An arginine projecting from a helix of the archaeal transcription elongation factor NusA marks the site considered here, alongside other basic residues and loops bearing aromatic side chains. The binder is a helical miniprotein of 79 residues. All structures and binding outcomes described here are computational predictions, not measurements.

Target sequence: MKLPICNFDAKNTVLCPKCESNVESGIITKADVDASIILARLAKSNQIIDQFSLYSCKEFNGNFVLTLAKNDIMIIRQSRVLYRLLQEQFHGKIWLVEDDKNDKKFIEDLFFPTKILSINSVWAPGGVQKTKAVVSGKWTPRFPIDTNKIIQIVKNARNLDIEIEFEEKRR

Starting binder sequence: MREIEEKAEELLERVGEFSSAEREERMEELLQLMKANGSAEGAEDAEFLIWNFVIDVDDMSSEQLRALRREMVEVGLSQ

Modelled complex:
């Protein structure tokens, strides 16, 4: 398992001098430490989790954005059991994103399980470019998406202002 | 289709009575029944509804659970 702290530290719920220094300097955060401990605990009874690579965790008002390897996200999204186990241990909403600098991929990951139709730069009044995500509206308003929360996460994590438009409404 | 309605009602109206493992087993049964109608769009709809349950069940009101049940039944009936 690859973690932002030592595997020994995560398994034993302690911080060695190196990991303590990384927290003090801001290289890693409390959320990184807590997420590492959760994964190490789950790996004891879930062998597949011991193969995961956690790069970081960011916490936003009870929301936990987990940066994982692409294959690990695919495994979680193919196992509802794993998804529920993770969300129960974090005591809040989890968001699974790749370690990828592509802002479009980041936005797509946040909308799971909802399909993104397109993400493009568009011109706004005054000649300013904005990022616009066109999202399937098939299930709204019956199962609304918390678009304000997604906008907050994207702004906080990527300093990016996005606009969300729904297309294709249920007939 | 009657089977989907019965299993969805049992799971969603009694959700608090089941362990996480029991919820997952019943969810998988429902998903397979909903996908048995064979359409690709129906399979996508079934996956979305199941994932909506997986992600939000702890925050769903009784009204939201009933709405989810109705949509699962509709997906299972659409062919």

Each step alters the parent sequence, meaning the best design so far, and is judged against it. Changes are always in the binder, and residues numbered 80 or above always belong to the target.

Step 1 is E24D/D45E/E47Q. Glu24 rests against target Arg80 and Val81, Asp45 pairs with Lys138 and touches Trp139, and Glu47 forms a salt bridge with Arg80. Predicted affinity is much lower. No reliable binding mode emerges, and the effects of these conservative changes cannot be separated.

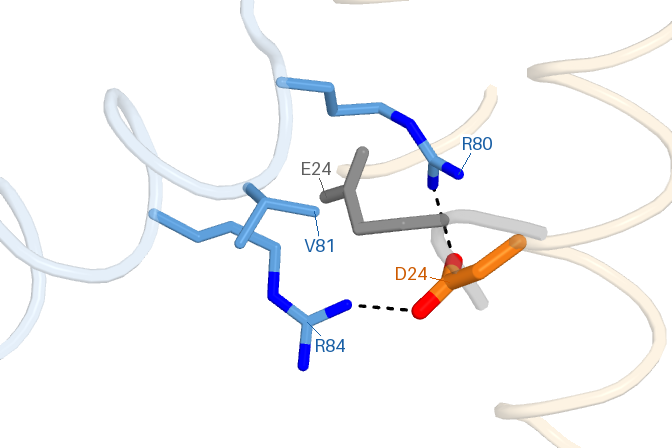
E24D beside target Arg80, Val81 and Arg84, with the old side chain gray, the new one orange and target residues blue. Throughout, dashed lines are the polar contacts of just the one model drawn; only those that persist from model to model count as bonds in the text.

Step 2, E24G, removes the helix 2 side chain that meets Arg80 and Val81. This is computed to be strongly unfavorable, leaving the binder's placement uncertain. Glycine probably costs both helix stability and attraction to a basic surface.

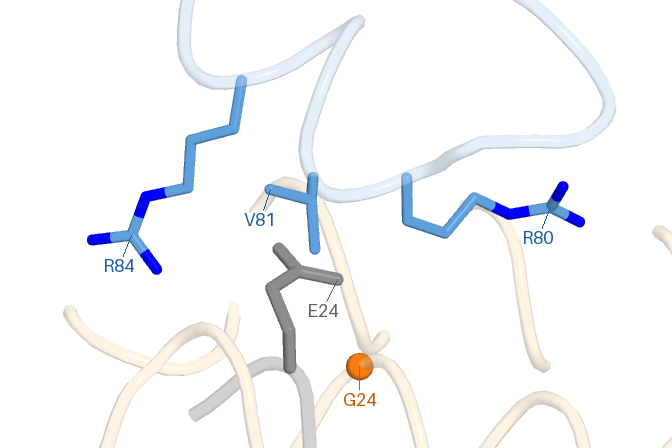
E24G with target Arg80, Val81 and Arg84.

Step 3, N52F, replaces a helix 3 asparagine lying against target Phe143. The modelled interface improves, and the change is carried forward. Phe52 keeps the same partner, whose ring plausibly prefers an aromatic neighbor to a polar amide. Elsewhere, Ile55 gains contact with Phe112, while Glu47 and Ile50 loosen from Arg80 and Ser20 loses its hydrogen bond to Glu88.

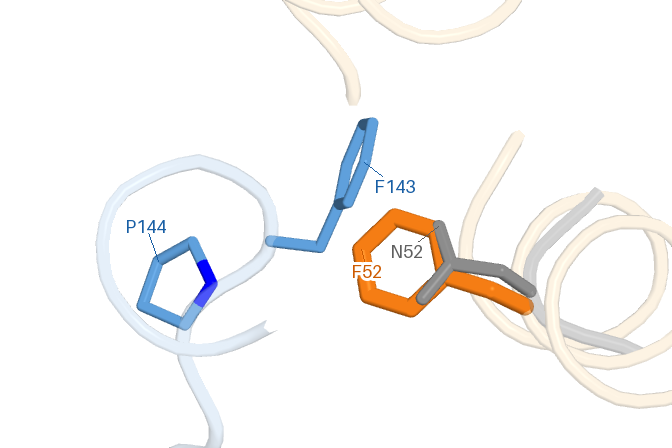
N52F with target Phe143 and Pro144.

In step 4, F52D exchanges that ring beside Phe143 for a carboxylate. It is predicted to be severely damaging, and no dependable complex forms. Stripping water from a charge at this nonpolar contact would be costly, consistent with phenylalanine faring best, asparagine next and aspartate worst.

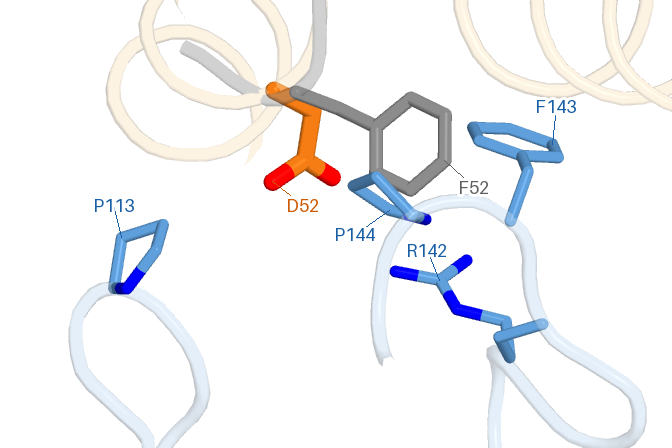
F52D with target Pro113, Arg142, Phe143 and Pro144.

Step 5 is E24W, at a glutamate that now forms a salt bridge with Arg80 and touches Val81. The change is expected to reduce affinity greatly. Tryptophan lies against Arg80, Val81 and Arg84, but its bulk apparently cannot substitute for a negative charge.

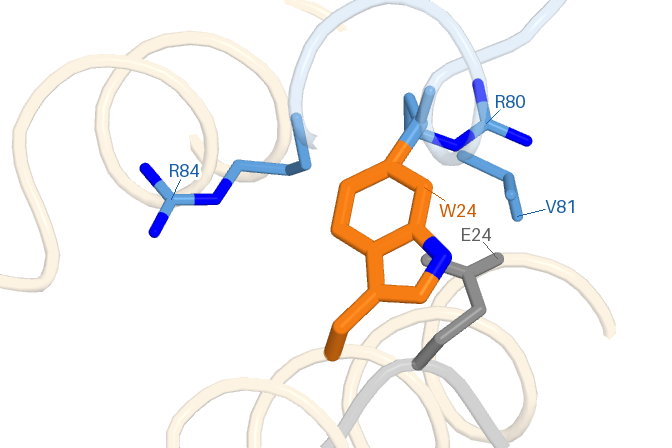
E24W with target Arg80, Val81 and Arg84, the old binder superimposed on the new pose.

Step 6, D56N, neutralizes an aspartate paired with target Lys93. Predicted affinity is essentially unchanged, and the parent sequence stays. Asn56 hydrogen bonds to the same lysine, suggesting that a neutral polar partner suffices.

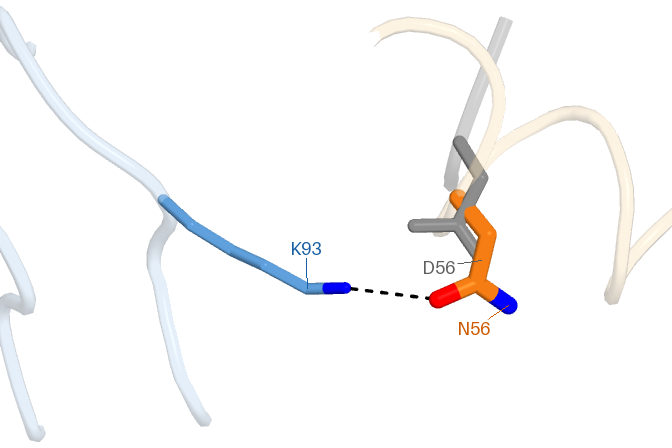
D56N with target Lys93.

Step 7 combines F48A/D56N/E71A. Phe48 covers Pro113 and Trp139, Asp56 pairs with Lys93, and Glu71 on helix 4 touches Trp139 and Phe143 while pairing with Arg142. The set is predicted to be tolerated, with no gain, and is not kept. The alanines only graze the target, and Asn56 again bonds to Lys93. New salt bridges, Glu24 to Arg84 and Glu47 to Arg80, may offset the losses.

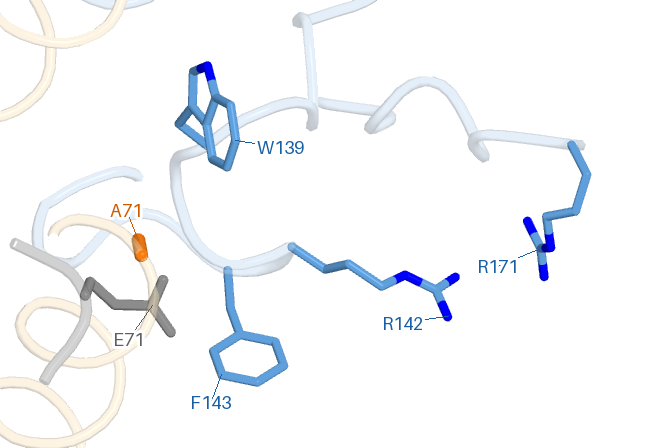
E71A with target Trp139, Arg142, Phe143 and Arg171.

Step 8 is F48E/I50F/I55D. Phe48 contacts Pro113 and Trp139, Ile50 brushes Arg80, and Ile55 nestles among Tyr83, Phe112 and Pro113, with a backbone hydrogen bond to Gln87. The modelled interface deteriorates sharply, losing any well-defined arrangement. Placing acids on hydrophobic surfaces is a likely cause, though no change is isolated.

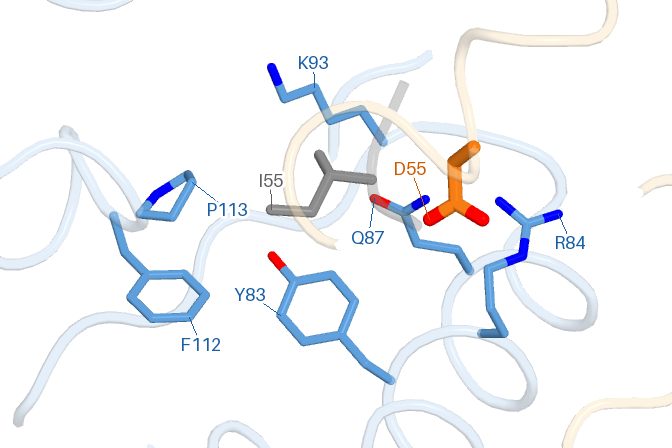
I55D, overlaid on the earlier pose, with target Tyr83, Gln87, Phe112 and Pro113.

Step 9 introduces E24D/M27E/E71A. Glu24 pairs with Arg80, Met27 scarcely reaches that arginine, and Glu71 meets Trp139, Arg142 and Phe143. The combination is predicted to be advantageous and becomes the parent sequence. Asp24 keeps the salt bridge and adds a backbone hydrogen bond with Arg80, Glu27 pairs with both Arg80 and Arg84, and Ala71 sits against Trp139 and Phe143. Ser20 also bonds to Arg84, while Val54 withdraws from Tyr83 and Arg84. Better charge matching along helix 2 may explain the gain, but the credit belongs to the whole set.

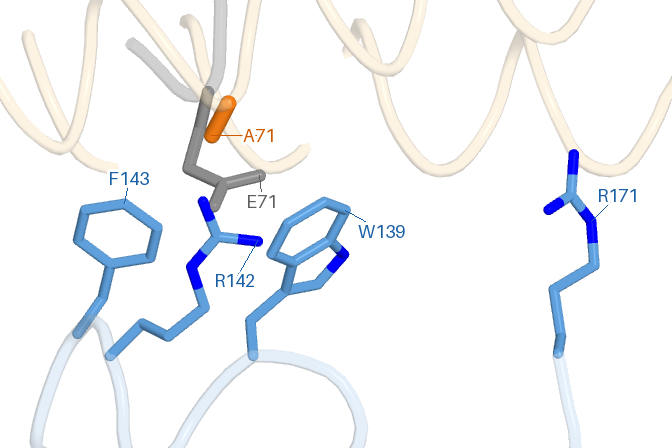
E71A with target Trp139, Arg142, Phe143 and Arg171.

Step 10 is L31D/L49V/W51Y. Leu31 skims Arg80, Leu49 contacts Trp139 and Phe143, and Trp51 lies among target Arg77, Arg80, Tyr83, Phe112 and Pro113. The result is computed to be highly unfavorable, with no trustworthy docking geometry. Smaller side chains at 49 and 51 may underfill the center of the interface, and Asp31 could also contribute.

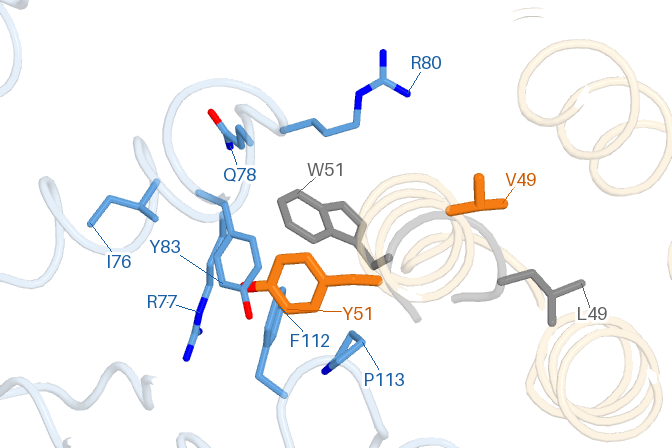
W51Y and L49V with target residues including Arg77, Arg80, Tyr83, Phe112 and Pro113.

In step 11, D24K/D45A/Q64W replaces the aspartates paired with Arg80 and Lys138, along with a glutamine at the edge of Phe143. Predicted affinity is far lower, and the binder has no settled position. Lysine facing Arg80 and the loss of the acid beside Lys138 both plausibly undermine charge complementarity.

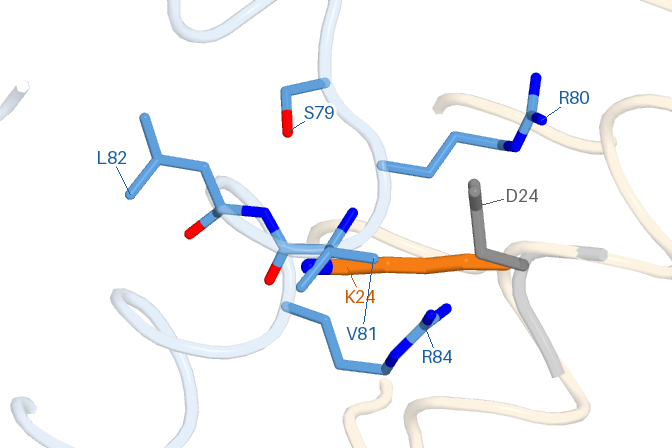
D24K, overlaid on the earlier pose, with target residues including Arg80, Val81 and Arg84.

Step 12 is S20I/R23S/S78R. Ser20 hydrogen bonds to Arg84, Arg23 lies against it despite their like charges, and binder Ser78 has no persistent target contact. These changes are expected to reduce affinity markedly. The complex is too uncertain to interpret, although losing the Ser20 hydroxyl may matter.

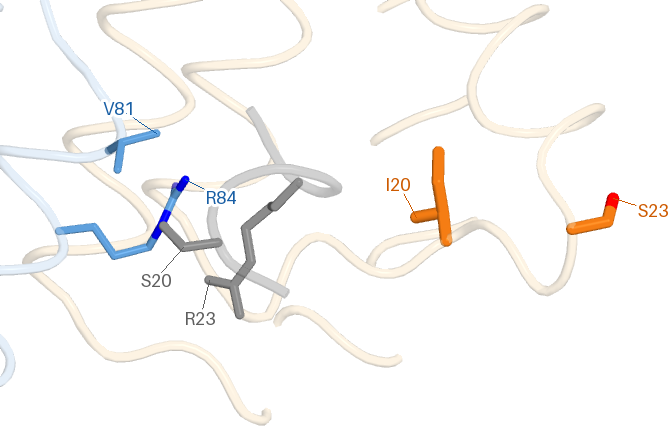
S20I and R23S, overlaid on the earlier pose, with target Val81 and Arg84.

Step 13, F48R, replaces the ring spanning Pro113, Thr114 and Trp139. It is computed to be roughly neutral and is not retained. Arg48 hydrogen bonds to the Pro113 backbone but approaches the positive Lys115, while Phe52 gains contact with Pro113 and Thr114. Gains and losses seem to balance.

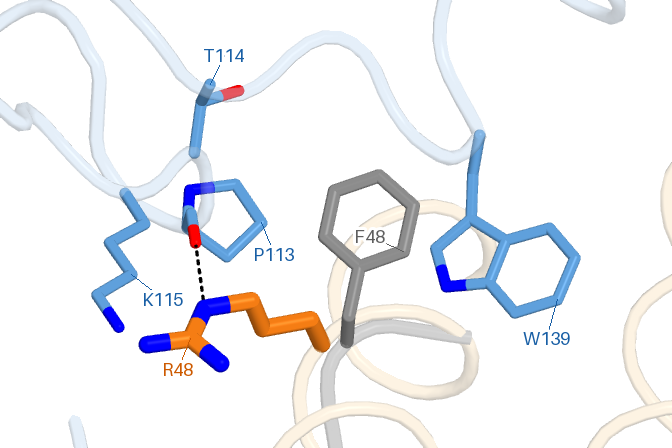
F48R with target Pro113, Thr114, Lys115 and Trp139.

Step 14 applies R23M/D24E/L68I, where Arg23 leans on Arg84, Asp24 engages Arg80 and Val81, and Leu68 touches Phe143. The modelled interface deteriorates substantially. Glu24 keeps the salt bridge and Ile68 still meets Phe143, but Met23 hardly reaches Arg84. The backbone hydrogen bond at position 24 and the bonds from Ser20 to Arg84 disappear, so helix 2 may be less well seated.

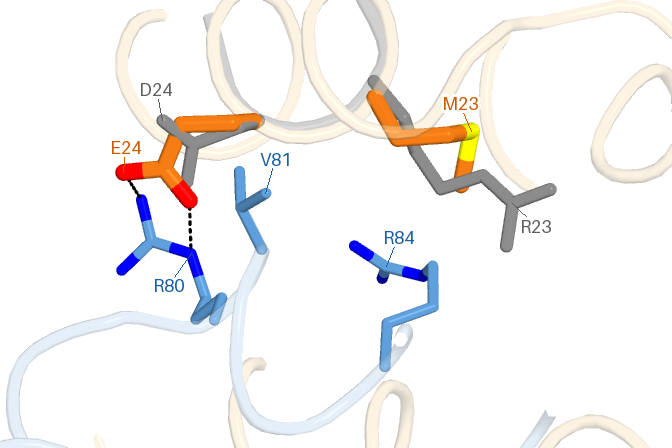
D24E and R23M with target Arg80, Val81 and Arg84.

Step 15, I50V, shortens a side chain in marginal contact with Arg80. Predicted affinity is lower. Valine makes the same glancing approach, so the contacts do not explain the decline.

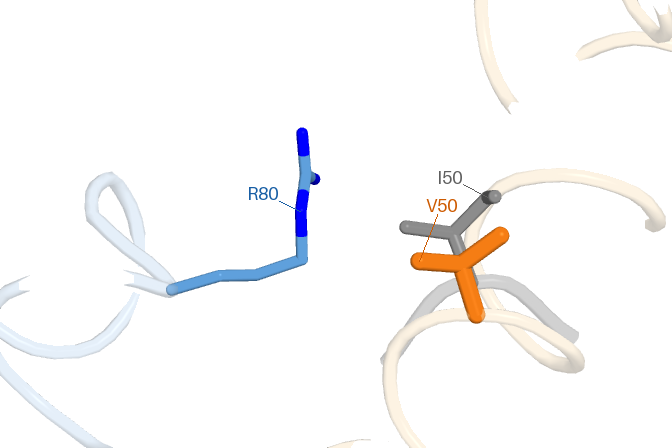
I50V with target Arg80.

Step 16 is I55V/L68F/V75W. Ile55 adjoins Tyr83, Phe112 and Pro113, Leu68 meets Phe143, and binder Val75 touches Trp139. The set is predicted to be very damaging, with no credible bound arrangement. Larger rings on helix 4 might crowd the target's aromatic loop, while valine could leave a gap at 55.

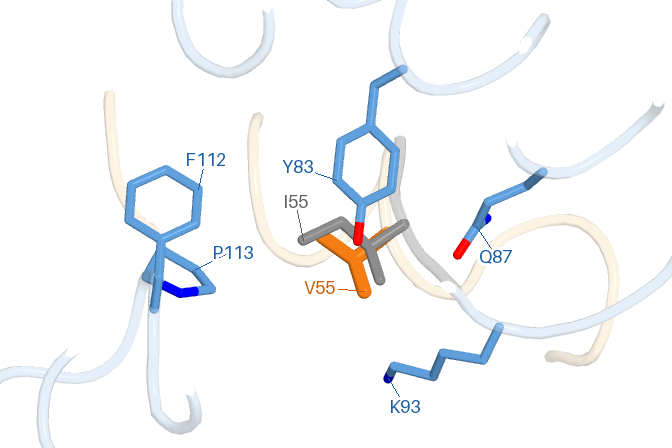
I55V with target Tyr83, Gln87, Lys93, Phe112 and Pro113.

Step 17, S19T, alters a binder loop residue with no lasting target contact. Predicted affinity stays about level, and serine is kept. Threonine likewise remains clear of the target, which probably accounts for the indifference.

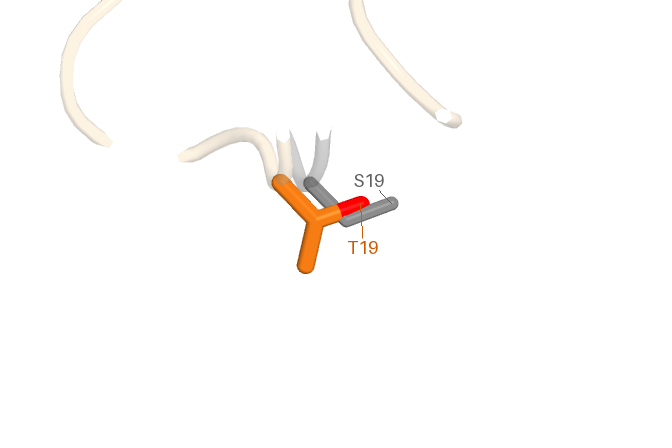
S19T, with no target residue near enough to be drawn.

Step 18, E41Y, replaces a helix 3 glutamate that only brushes target Arg171. The change is computed to be strongly unfavorable, and the binder cannot be placed reliably. So slight a contact does not explain this, though longer-range attraction to nearby basic residues may be lost.

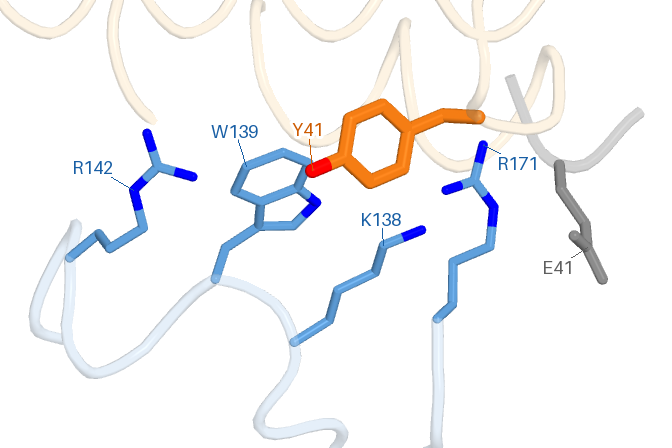
E41Y, overlaid on the earlier pose, with target Lys138, Trp139, Arg142 and Arg171.

The best design is that of step 9, carrying E24D/M27E/N52F/E71A. Its predicted affinity is much higher than that of the starting binder, and its interface is modelled with confidence.

Final binder sequence: MREIEEKAEELLERVGEFSSAERDEREEELLQLMKANGSAEGAEDAEFLIWFFVIDVDDMSSEQLRALRRAMVEVGLSQ

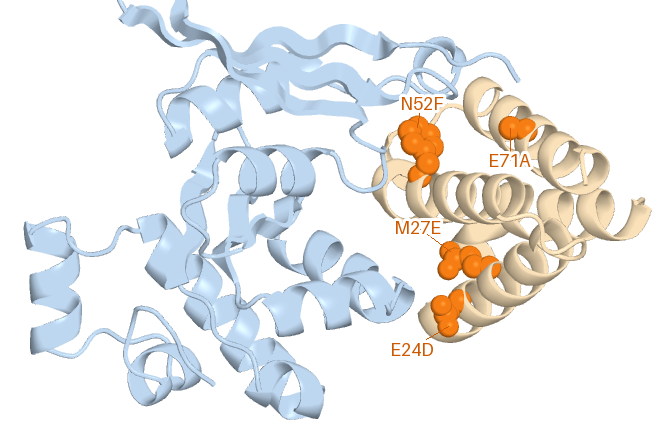
The final complex, with the target pale blue, the binder pale orange and side chains that differ from the start as orange spheres.

The predictions favor a hydrophobic center flanked by acids. On binder helix 3, Trp51 and Ile55 cover the target's Tyr83, Phe112 and Pro113, while Leu49 and Phe52 meet the loop bearing Trp139 and Phe143. Phenylalanine at 52 is the only change shown on its own to raise predicted affinity. Helix 4 meets the same loop with the aliphatic Leu68, Ala71 and Val75. Acids at 24, 27 and 28 match target Arg80, with Glu27 and Ser20 engaging Arg84, and binder Asp45 and Glu74 pair with Lys138 and Arg142, respectively.

Positions 19, 48 and 56 allow some variation. The predictions argue against aspartate at 52, glycine or tryptophan in place of the acid at 24, valine at 50 and tyrosine at 41, even though the last two positions make little direct contact. Less certainly, because the evidence comes from combined changes, they also disfavor smaller or charged residues at 49, 51 and 55, bulky rings on helix 4, and loss of the Ser20 hydrogen bonds.